Target, a DUF413 domain-containing protein from Alteromonadales: MELLHGFVKTSNFYDDINFPNGFNRSGHFTIQESELLTQVGRRLFVLEQGIDVPNNQVEQNFLQTCNHEKDSETKVERLWQKYKKLTQKRAIHTLSATAKSTNQDNYSETEDSY

Starting antibody Fv: VH: QVQLQQSDAELVKPGASVKISCKASGYLSLHKERHWAKQKPEQGLEWIGYIDLGTGSTKYNEKFKGKATLTADKSSSTAYMQLNSLTSEDSAVYFCKRHWSRHWGQGTTLTVSS VL: DIQMTQSPASLSVSVGETVTITCRASENIGNDLAWYQQKQGKSPQLLVYAANNLVDGVPSRFSGSGSGTQYSLKINSLQSEDFGSYYCQHSSKSSLTFGGGTRLEIK

Predicted starting complex, target first:
């Protein structure tokens, strides 16, 4: 089983709903943060939602931060909390991405650097 | 595969009360949310309510307020649902689950019969 | 309260056919939508999460799609083990809403 930053490796993570131009071009994430979130974000989501269980201690520690049983200590753990805060606000404001929709919180509308 | 473990089937008379349990073990205990759903024979699923084992917070579907009471024992990772003033309309299978979960409880069949 | 309208309520189809089941939300739900399969007498099993992510081990003939208020589950080349009931589920932070279900029967 292959690991990436201590997490089970998955396909890349994207969030076209909340970040239609990608994480890097949103203005909310550095290049390094965007790469990390793309690499592990799918696994983090799956663990947090309970779709799958932790495979190792790094993943268990991450889940404990999701449960508020410990503070975020790693870059990955802090990054996920940042992503959750941004997507909660953004989900509220991205009702219908069609012509009438104007994003009132413009922190994530920049384009993906790919 | 690990599951949420629910208490055994119940056969009860109208007017009685019943208390159904839902225990998590292993990695499943890391997720503190427990949702409850009702399914009558050959019918769809209805959400009853939710409890957070960490905080004790609850939220109920309005349809089930007064019918269902959700409690928890944090130390044993066990959620409970009490159903009061039972009628034949309460005869159903009751499931506990997490948010978007591969891990549902096995279901507890409740039969209310005179 | 968000309401989920699932259609069709039932379908009789043959092995090998392609099936599409839809769920319409009363408002934009931001891809917070899951699909479940339930065999008679069993707990529901998660097929798709976050609208279009297939759970590991679920056959690739299943796919989820949609956004905003309109979502679909597609089953290509139906197999005999695919018969049963299907449910969509929307979830908010602390609550769940199920669609009315679709009963898929062999013809």
């Amino acid at each position: 089983m292959e690991l990436l930053h201590g997490f089970v490796k998955t396909s890349n993570f994207y969030d076209d709903i909340n970040f239609p131009n990608g994480f890097n071009r949103s203005g909310h994430f550095t290049i390094q943060e965007s790469e990390l979130l793309t690499q592990v974000g799918r696994r983090l989501f799956v663990l947090e939602q309970g779709i799958d269980v932790p495979n190792n201690q790094v993943e268990q520690n991450f889940l404990q931060t999701c449960n508020h049983e410990k503070d975020s200590e790693t870059k990955v753990e802090r990054l996920w909390q940042k992503y959750k805060k941004l997507t909660q606000k953004r989900a509220i404001h991205t009702l219908s991405a069609t012509a009438k929709s104007t994003n009132q919180d413009n922190y994530s509308e920049t384009e993906d650097s790919y | 595969q690990v599951q949420l473990q629910q208490s055994d089937a119940e056969l009860v008379k109208p007017g009685a009360s019943v208390k159904i349990s839902c225990k998590a073990s292993g990695y499943l205990s890391l997720h503190k949310e427990r949702h409850w759903a009702k399914q009558k024979p050959e019918q769809g699923l209805e959400w009853i309510g939710y409890i957070d084992l960490g905080t004790g917070s609850t939220k109920y579907n309005e349809k089930f307020k007064g019918k269902a009471t959700l409690t928890a024992d944090k130390s044993s990772s066990t959620a409970y649902m009490q159903l009061n003033s039972l009628t034949s309309e309460d005869s159903a299978v009751y499931f506990c689950k997490r948010h978007w979960s591969r891990h549902w409880g096995q279901g507890t069949t409740l039969t209310v019969s005179s | 309260d968000i309401q989920m309208t699932q259609s069709p309520a039932s379908l009789s189809v043959s092995v090998g056919e392609t099936v599409t089941i839809t769920c319409r939300a009363s408002e934009n739900i931001g891809n917070d939508l899951a699909w479940y399969q339930q065999k008679q007498g069993k707990s529901p099993q998660l097929l798709v999460y976050a609208a279009n992510n297939l759970v590991d081990g679920v056959p690739s003939r299943f796919s989820g799609s949609g956004s905003g208020t309109q979502y679909s589950l597609k089953i290509n080349s139906l197999q005999s083990e695919d018969f049963g009931s299907y449910y969509c589920q929307h979830s908010s932070k602390s609550s769940l809403t199920f669609g009315g279900g679709t009963r898929l029967e062999i013809k």

The site combines a loop from Asn12 to Asn18, a helical stretch from Arg42 to Gln49, the following loop through Ile51 to Pro54, and helical Gln60, Leu63 and Asn67. Binder residues carry HC (heavy chain) or LC (light chain), and unprefixed residues are the target's. Numbering is sequential along each chain.

Every structure and binding outcome here is computed, with nothing measured at the bench. Each step modifies the reference, the best design so far.

## Step 1: Both chains

What does HC p.His31Met/p.His103Asn with LC p.Tyr49Leu do?

Result: Predicted affinity is lower, and the reference stays. The variant has no reliable placement. In the reference, HC His31 hydrogen-bonds to the Leu47 backbone, HC His103 grazes the target, and LC Tyr49 covers Phe45, Val46 and Ile51. Leucine may cover that greasy patch less well.

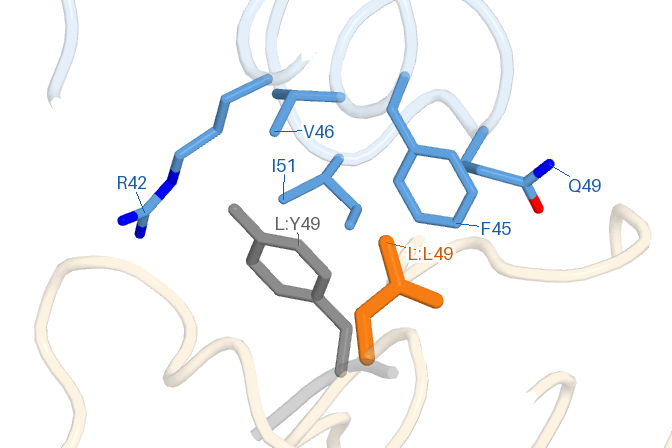
LC p.Tyr49Leu near Phe45, Val46 and Ile51, with the old side chain gray, the new one orange and target residues blue. The close-ups each come from a single predicted structure, whose polar contacts are dashed; the text follows the consensus of the predictions, so the two can differ.

## Step 2: Position 31, twice

How does HC p.His31Val with LC p.Asn31Met fare?

Result: The pair is predicted to be harmful and is dropped. Its pose is uncertain. Valine cannot make the side-chain hydrogen bond of HC His31, but LC Asn31, which brushes Ile17, could also matter.

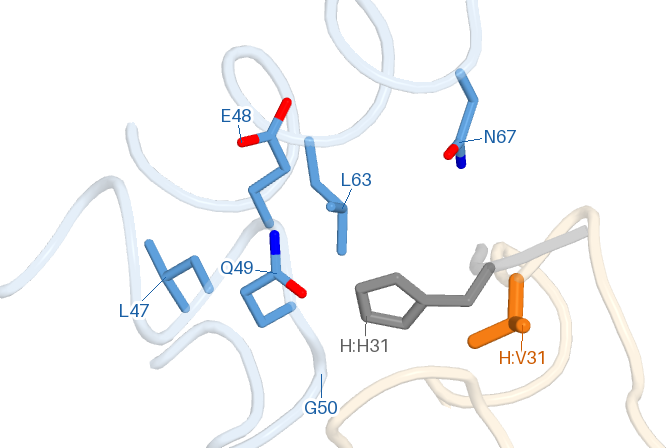
HC p.His31Val, overlaid on the earlier pose, near Leu47, Gly50 and Leu63.

## Step 3: Charged side chains

What follows from HC p.Arg102Lys with LC p.Ala51Arg/p.Ser94Glu?

Result: Predicted affinity is higher, making this the reference. The pose shifts. LC Arg51 forms a salt bridge with Asp16 and lies against Ile17, where alanine had no steady contact. HC Lys102 keeps its predecessor's contact with Ile51 and adds a salt bridge with Asp52. LC Asn31 gains a hydrogen bond to Asp15, while LC Glu94 makes no lasting contact. Pairing with the target's acids probably helps.

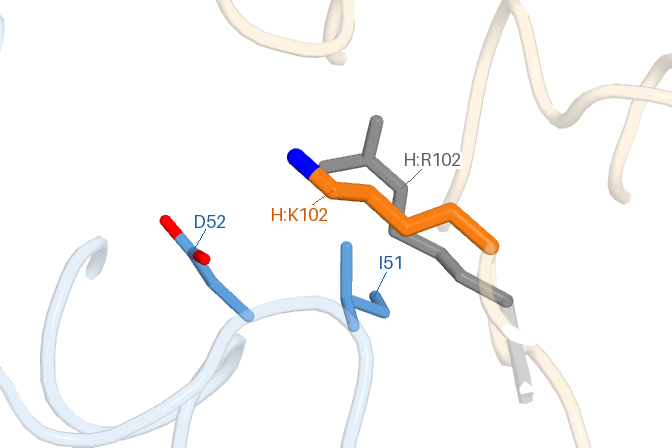
HC p.Arg102Lys beside Ile51 and Asp52.

## Step 4: Moving a tyrosine

What happens with LC p.Tyr49Asp/p.Asn53Tyr?

Result: Predicted affinity is far lower, so the reference holds. No dependable pose emerges. Aspartate is a poor chemical match for the hydrophobic patch under LC Tyr49, and the hydrogen bond from LC Asn53 to Arg42 is also at stake.

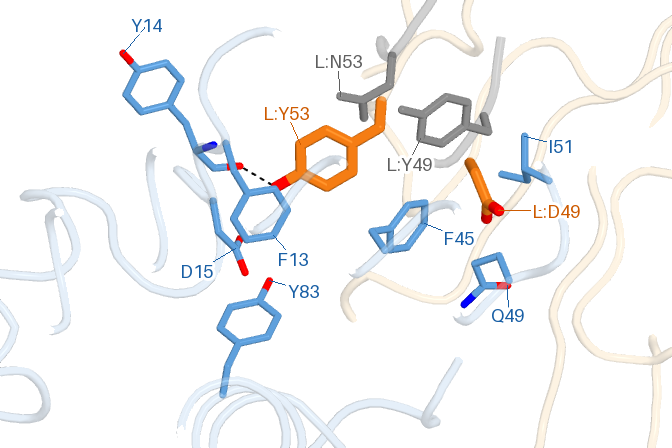
LC p.Tyr49Asp/p.Asn53Tyr near Phe13, Tyr14, Phe45 and Ile51.

## Step 5: Leucine and two bases

Where does HC p.Leu30Ala/p.Lys102Arg with LC p.Arg51Gln lead?

Result: These changes are predicted to be harmful and are discarded. The model cannot place the variant firmly. Neutral glutamine cannot keep the Asp16 salt bridge, and alanine offers Leu63 less surface than HC Leu30 does. HC Arg102 restores the starting residue.

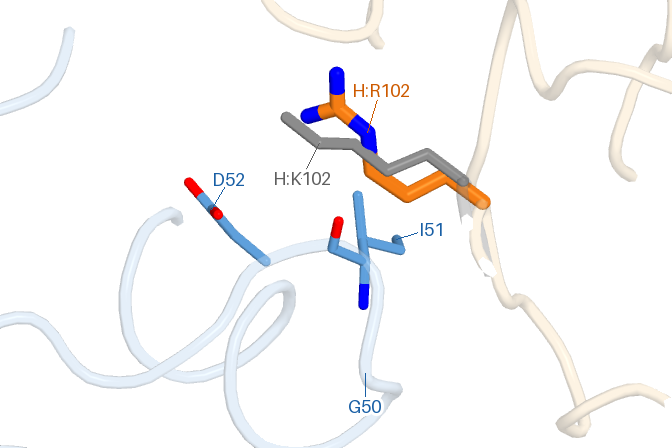
HC p.Lys102Arg beside Gly50, Ile51 and Asp52.

## Step 6: A ring and a charge

What comes of HC p.Tyr27Leu with LC p.Arg51Glu?

Result: Predicted affinity is lower, leaving the reference unchanged. In a shifted pose, HC Leu27 still contacts Val53, Pro54 and Gln60 but lacks tyrosine's hydrogen bond to Gln60. LC Glu51 loses Asp16 and Ile17, plausibly through repulsion between acids, and LC Asn31 loses Asp15 and Ile17.

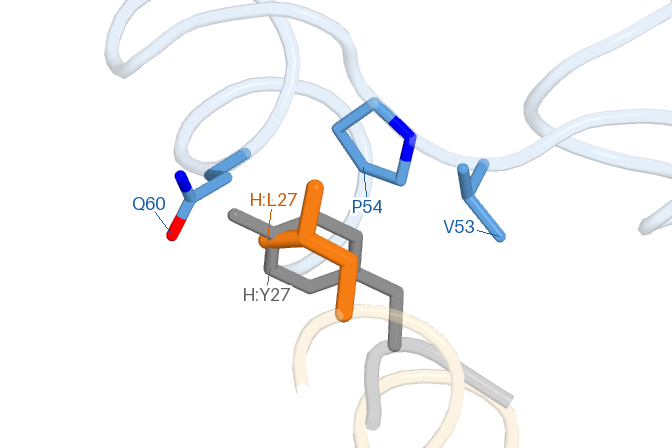
HC p.Tyr27Leu against Val53, Pro54 and Gln60.

## Step 7: Asparagine in and out

How does the design respond to HC p.His99Asn with LC p.Asn53Phe?

Result: Predicted affinity is far higher, and this becomes the reference. LC Phe53 trades a hydrogen bond to Arg42 for packing against both Phe13 and Arg42. A ring suits an aromatic neighbor and arginine's flat face, the likely explanation. HC Asn99 gives up a faint touch on Gln49 and might act indirectly, since HC Trp100 gains a hydrogen bond there while losing Phe45.

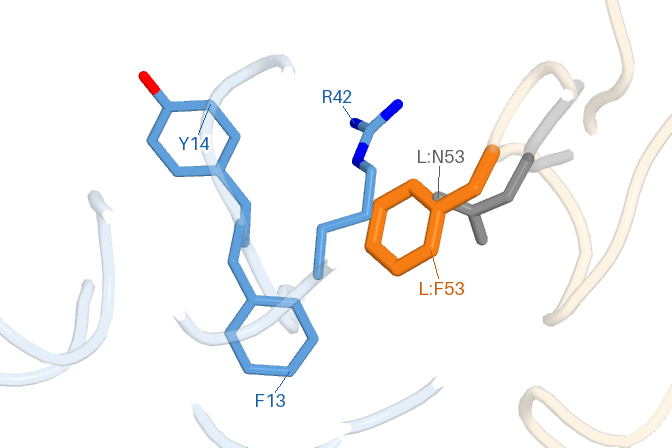
LC p.Asn53Phe among Phe13, Tyr14 and Arg42.

## Step 8: Rearranging aromatics

What is the effect of HC p.Arg98Phe/p.Trp100Lys with LC p.Leu54Tyr?

Result: The set is predicted to be very harmful and is not kept. HC Lys100 only skims Gln49 and Ile51, where tryptophan packed, and HC Phe98 finds no steady partner. The pose shifts, costing HC Tyr27 and HC His31 their hydrogen bonds. New backbone bonds, including LC Tyr54 to Arg42, apparently do not compensate.

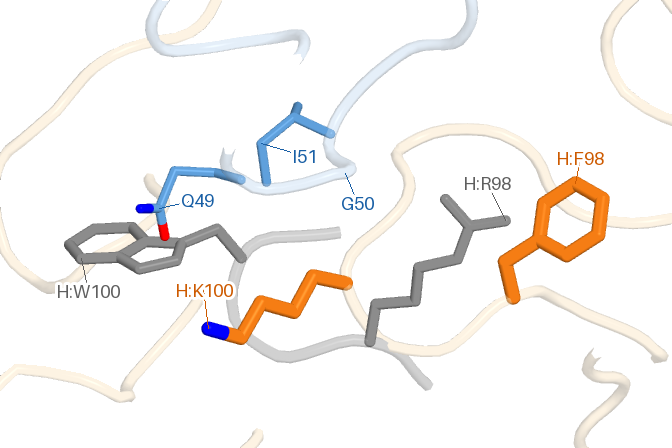
HC p.Arg98Phe/p.Trp100Lys near Gln49, Gly50 and Ile51.

## Step 9: Relocating a phenylalanine

What about HC p.Leu28His with LC p.Arg51Phe/p.Phe53Val?

Result: Predicted affinity is much lower, and the reference stands. HC His28 contacts Val53 as leucine did. However, LC Phe51 loses Asp16 and Ile17, while the smaller LC Val53 loses Phe13 and hardly reaches Arg42. These light-chain losses are the likelier cause.

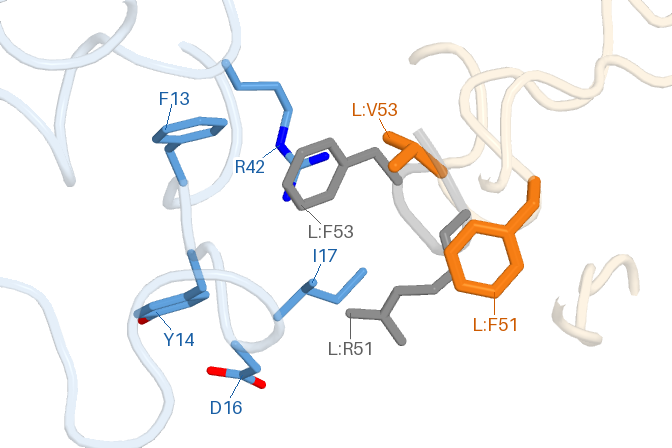
LC p.Arg51Phe/p.Phe53Val near Phe13, Asp16, Ile17 and Arg42.

## Step 10: Charge and polarity

How does HC p.Lys102Glu with LC p.Arg51Val/p.Phe53Asn compare?

Result: It is predicted to be strongly harmful and is set aside. The binder finds no convincing pose. Both bases that paired with Asp52 and Asp16 are gone, along with the ring against Phe13, so blame cannot be divided.

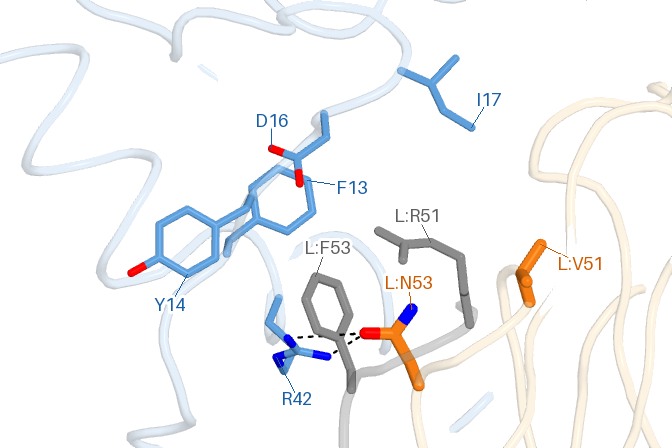
LC p.Arg51Val/p.Phe53Asn near Phe13, Asp16, Ile17 and Arg42.

## Step 11: Larger rings

What does HC p.Leu28Val with LC p.Tyr49Trp/p.Phe53Trp bring?

Result: Predicted affinity is far lower, and nothing carries forward. The placement is unreliable. LC Tyr49 and LC Phe53 both contact Arg42 in the reference, so two tryptophans may crowd that space. The side chain at HC 28, which meets Val53, also shrinks.

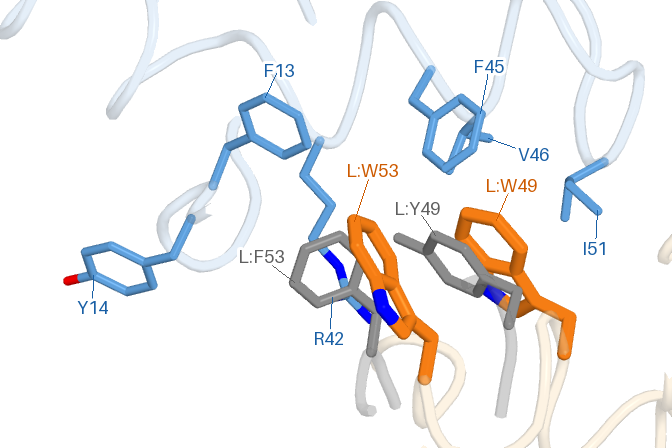
LC p.Tyr49Trp/p.Phe53Trp near Phe13, Arg42, Phe45 and Ile51.

## Step 12: CDR-H1 and CDR-L2

What results from HC p.His31Lys with LC p.Asn52Ser/p.Val55Ile?

Result: The trio is predicted to be helpful and becomes the reference. LC Ser52 hydrogen-bonds to Tyr14 and LC Ile55 brushes Ile51, both from positions that lacked steady contacts. The pose shifts and HC Tyr27 leaves Gln60. HC Lys31 gives up histidine's bond to Leu47 and its packing, merely grazing Glu48 and Asn67. That bond thus looks dispensable, and the Tyr14 contact may offset its loss.

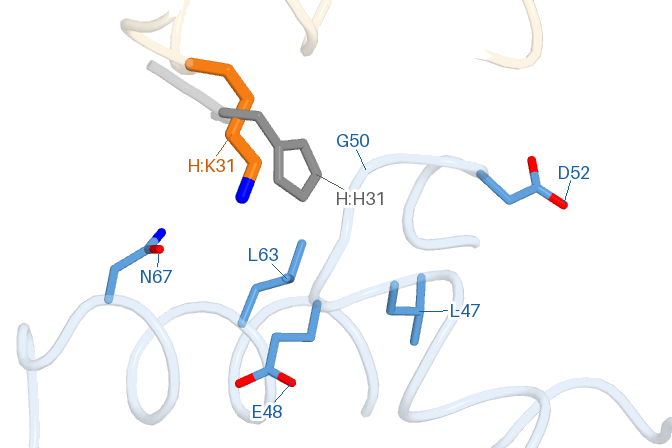
HC p.His31Lys near Leu47, Glu48, Leu63 and Asn67.

## Step 13: CDR-H1 and CDR-L3

Does HC p.Leu28Ile with LC p.Ser91Asp matter?

Result: Predicted affinity is higher, and the reference takes both changes. Neither position holds a steady target contact before or after, so direct contacts do not explain this. Elsewhere, HC Lys31 settles against Gln49, HC Arg98 hydrogen-bonds to the Gly50 backbone, and LC Leu46 leaves Ile51.

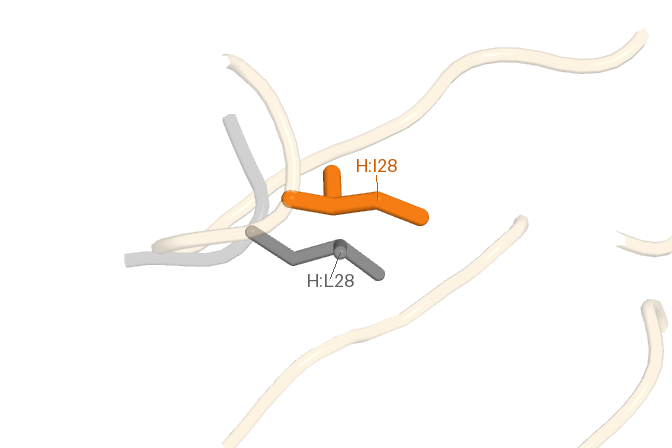
HC p.Leu28Ile, with no target residue close enough to draw.

## Step 14: Side-chain size

Where does HC p.Tyr27Ser/p.Trp100Phe with LC p.Ser52Arg leave the design?

Result: Predicted affinity is much lower, so the reference remains. The pose shifts. HC Ser27 loses Val53, Pro54 and Leu63, while HC Phe100 keeps Gln49 and Ile51 but misses Phe45. LC Arg52 swaps the Tyr14 bond for a salt bridge with Asp16, seemingly too little to repay the lost packing.

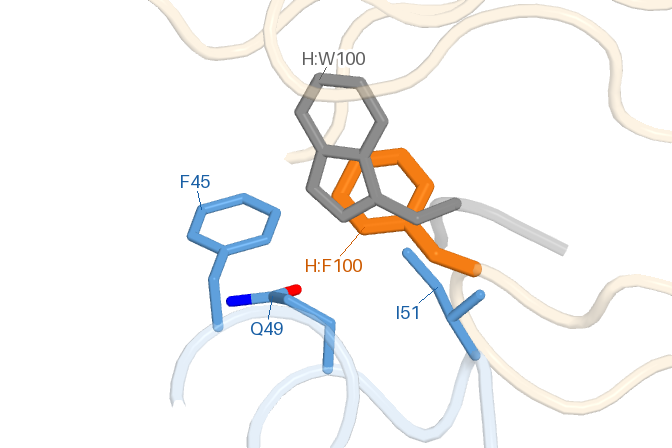
HC p.Trp100Phe against Phe45, Gln49 and Ile51.

## Step 15: CDR-L1

What does LC p.Gly30Ala/p.Asn31Asp do?

Result: The pair is predicted to be very harmful and is dropped. No trustworthy pose is found. LC Asn31 hydrogen-bonds to Asp15 and contacts Ile17, and aspartate would lose the amide donor and face a like charge. Replacing LC Gly30, which brushes Ile17, may also strain the loop.

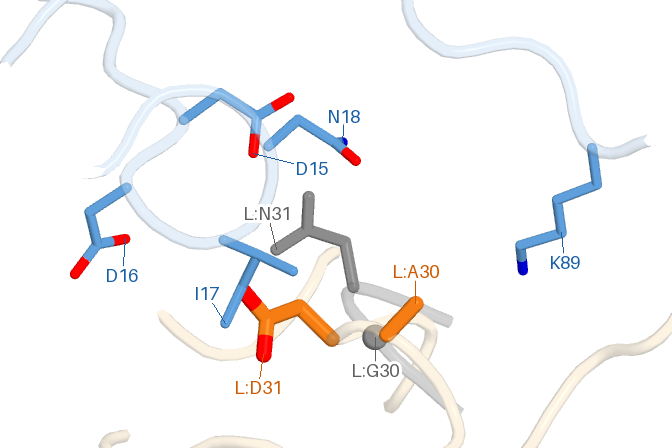
LC p.Gly30Ala/p.Asn31Asp, overlaid on the earlier pose, near Asp15, Asp16 and Ile17.

## What the target wants

The best design comes from step 13 and includes the changes of steps 3, 7 and 12. Its predicted affinity is far higher than at the start, and its interface is modelled with confidence.

Final sequence: VH: QVQLQQSDAELVKPGASVKISCKASGYISLKKERHWAKQKPEQGLEWIGYIDLGTGSTKYNEKFKGKATLTADKSSSTAYMQLNSLTSEDSAVYFCKRNWSKHWGQGTTLTVSS VL: DIQMTQSPASLSVSVGETVTITCRASENIGNDLAWYQQKQGKSPQLLVYARSFLIDGVPSRFSGSGSGTQYSLKINSLQSEDFGSYYCQHDSKESLTFGGGTRLEIK

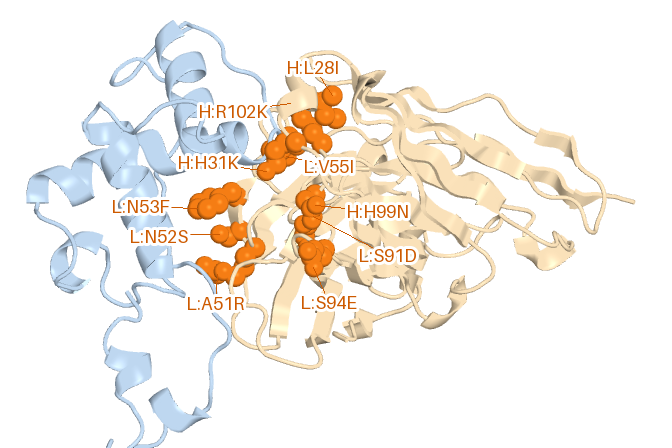
The final complex, with the target pale blue, the binder pale orange and side chains that differ from the start as orange spheres.

Because the changes come in groups, individual preferences are inferences. The predictions favor aromatic cover: LC Tyr49 on Phe45, Val46 and Ile51; LC Phe53 on Phe13, Tyr14 and Arg42; HC Trp100 on Phe45, Gln49 and Ile51; and HC Tyr27 on Val53, Pro54 and Leu63. Hydrophobic HC Leu30 also meets Leu63.

They also favor a base at LC 51 for Asp16, with hydrogen-bonding side chains at LC 31 for Asp15, LC 52 for Tyr14 and HC 98 for the Gly50 backbone. HC Lys102 rests on Ile51, though its Asp52 salt bridge does not persist.

The predictions disfavor acids facing Asp15, Asp16 or the Phe45 patch, shrinking the contacting aromatics, and enlarging LC 49 and LC 53 together.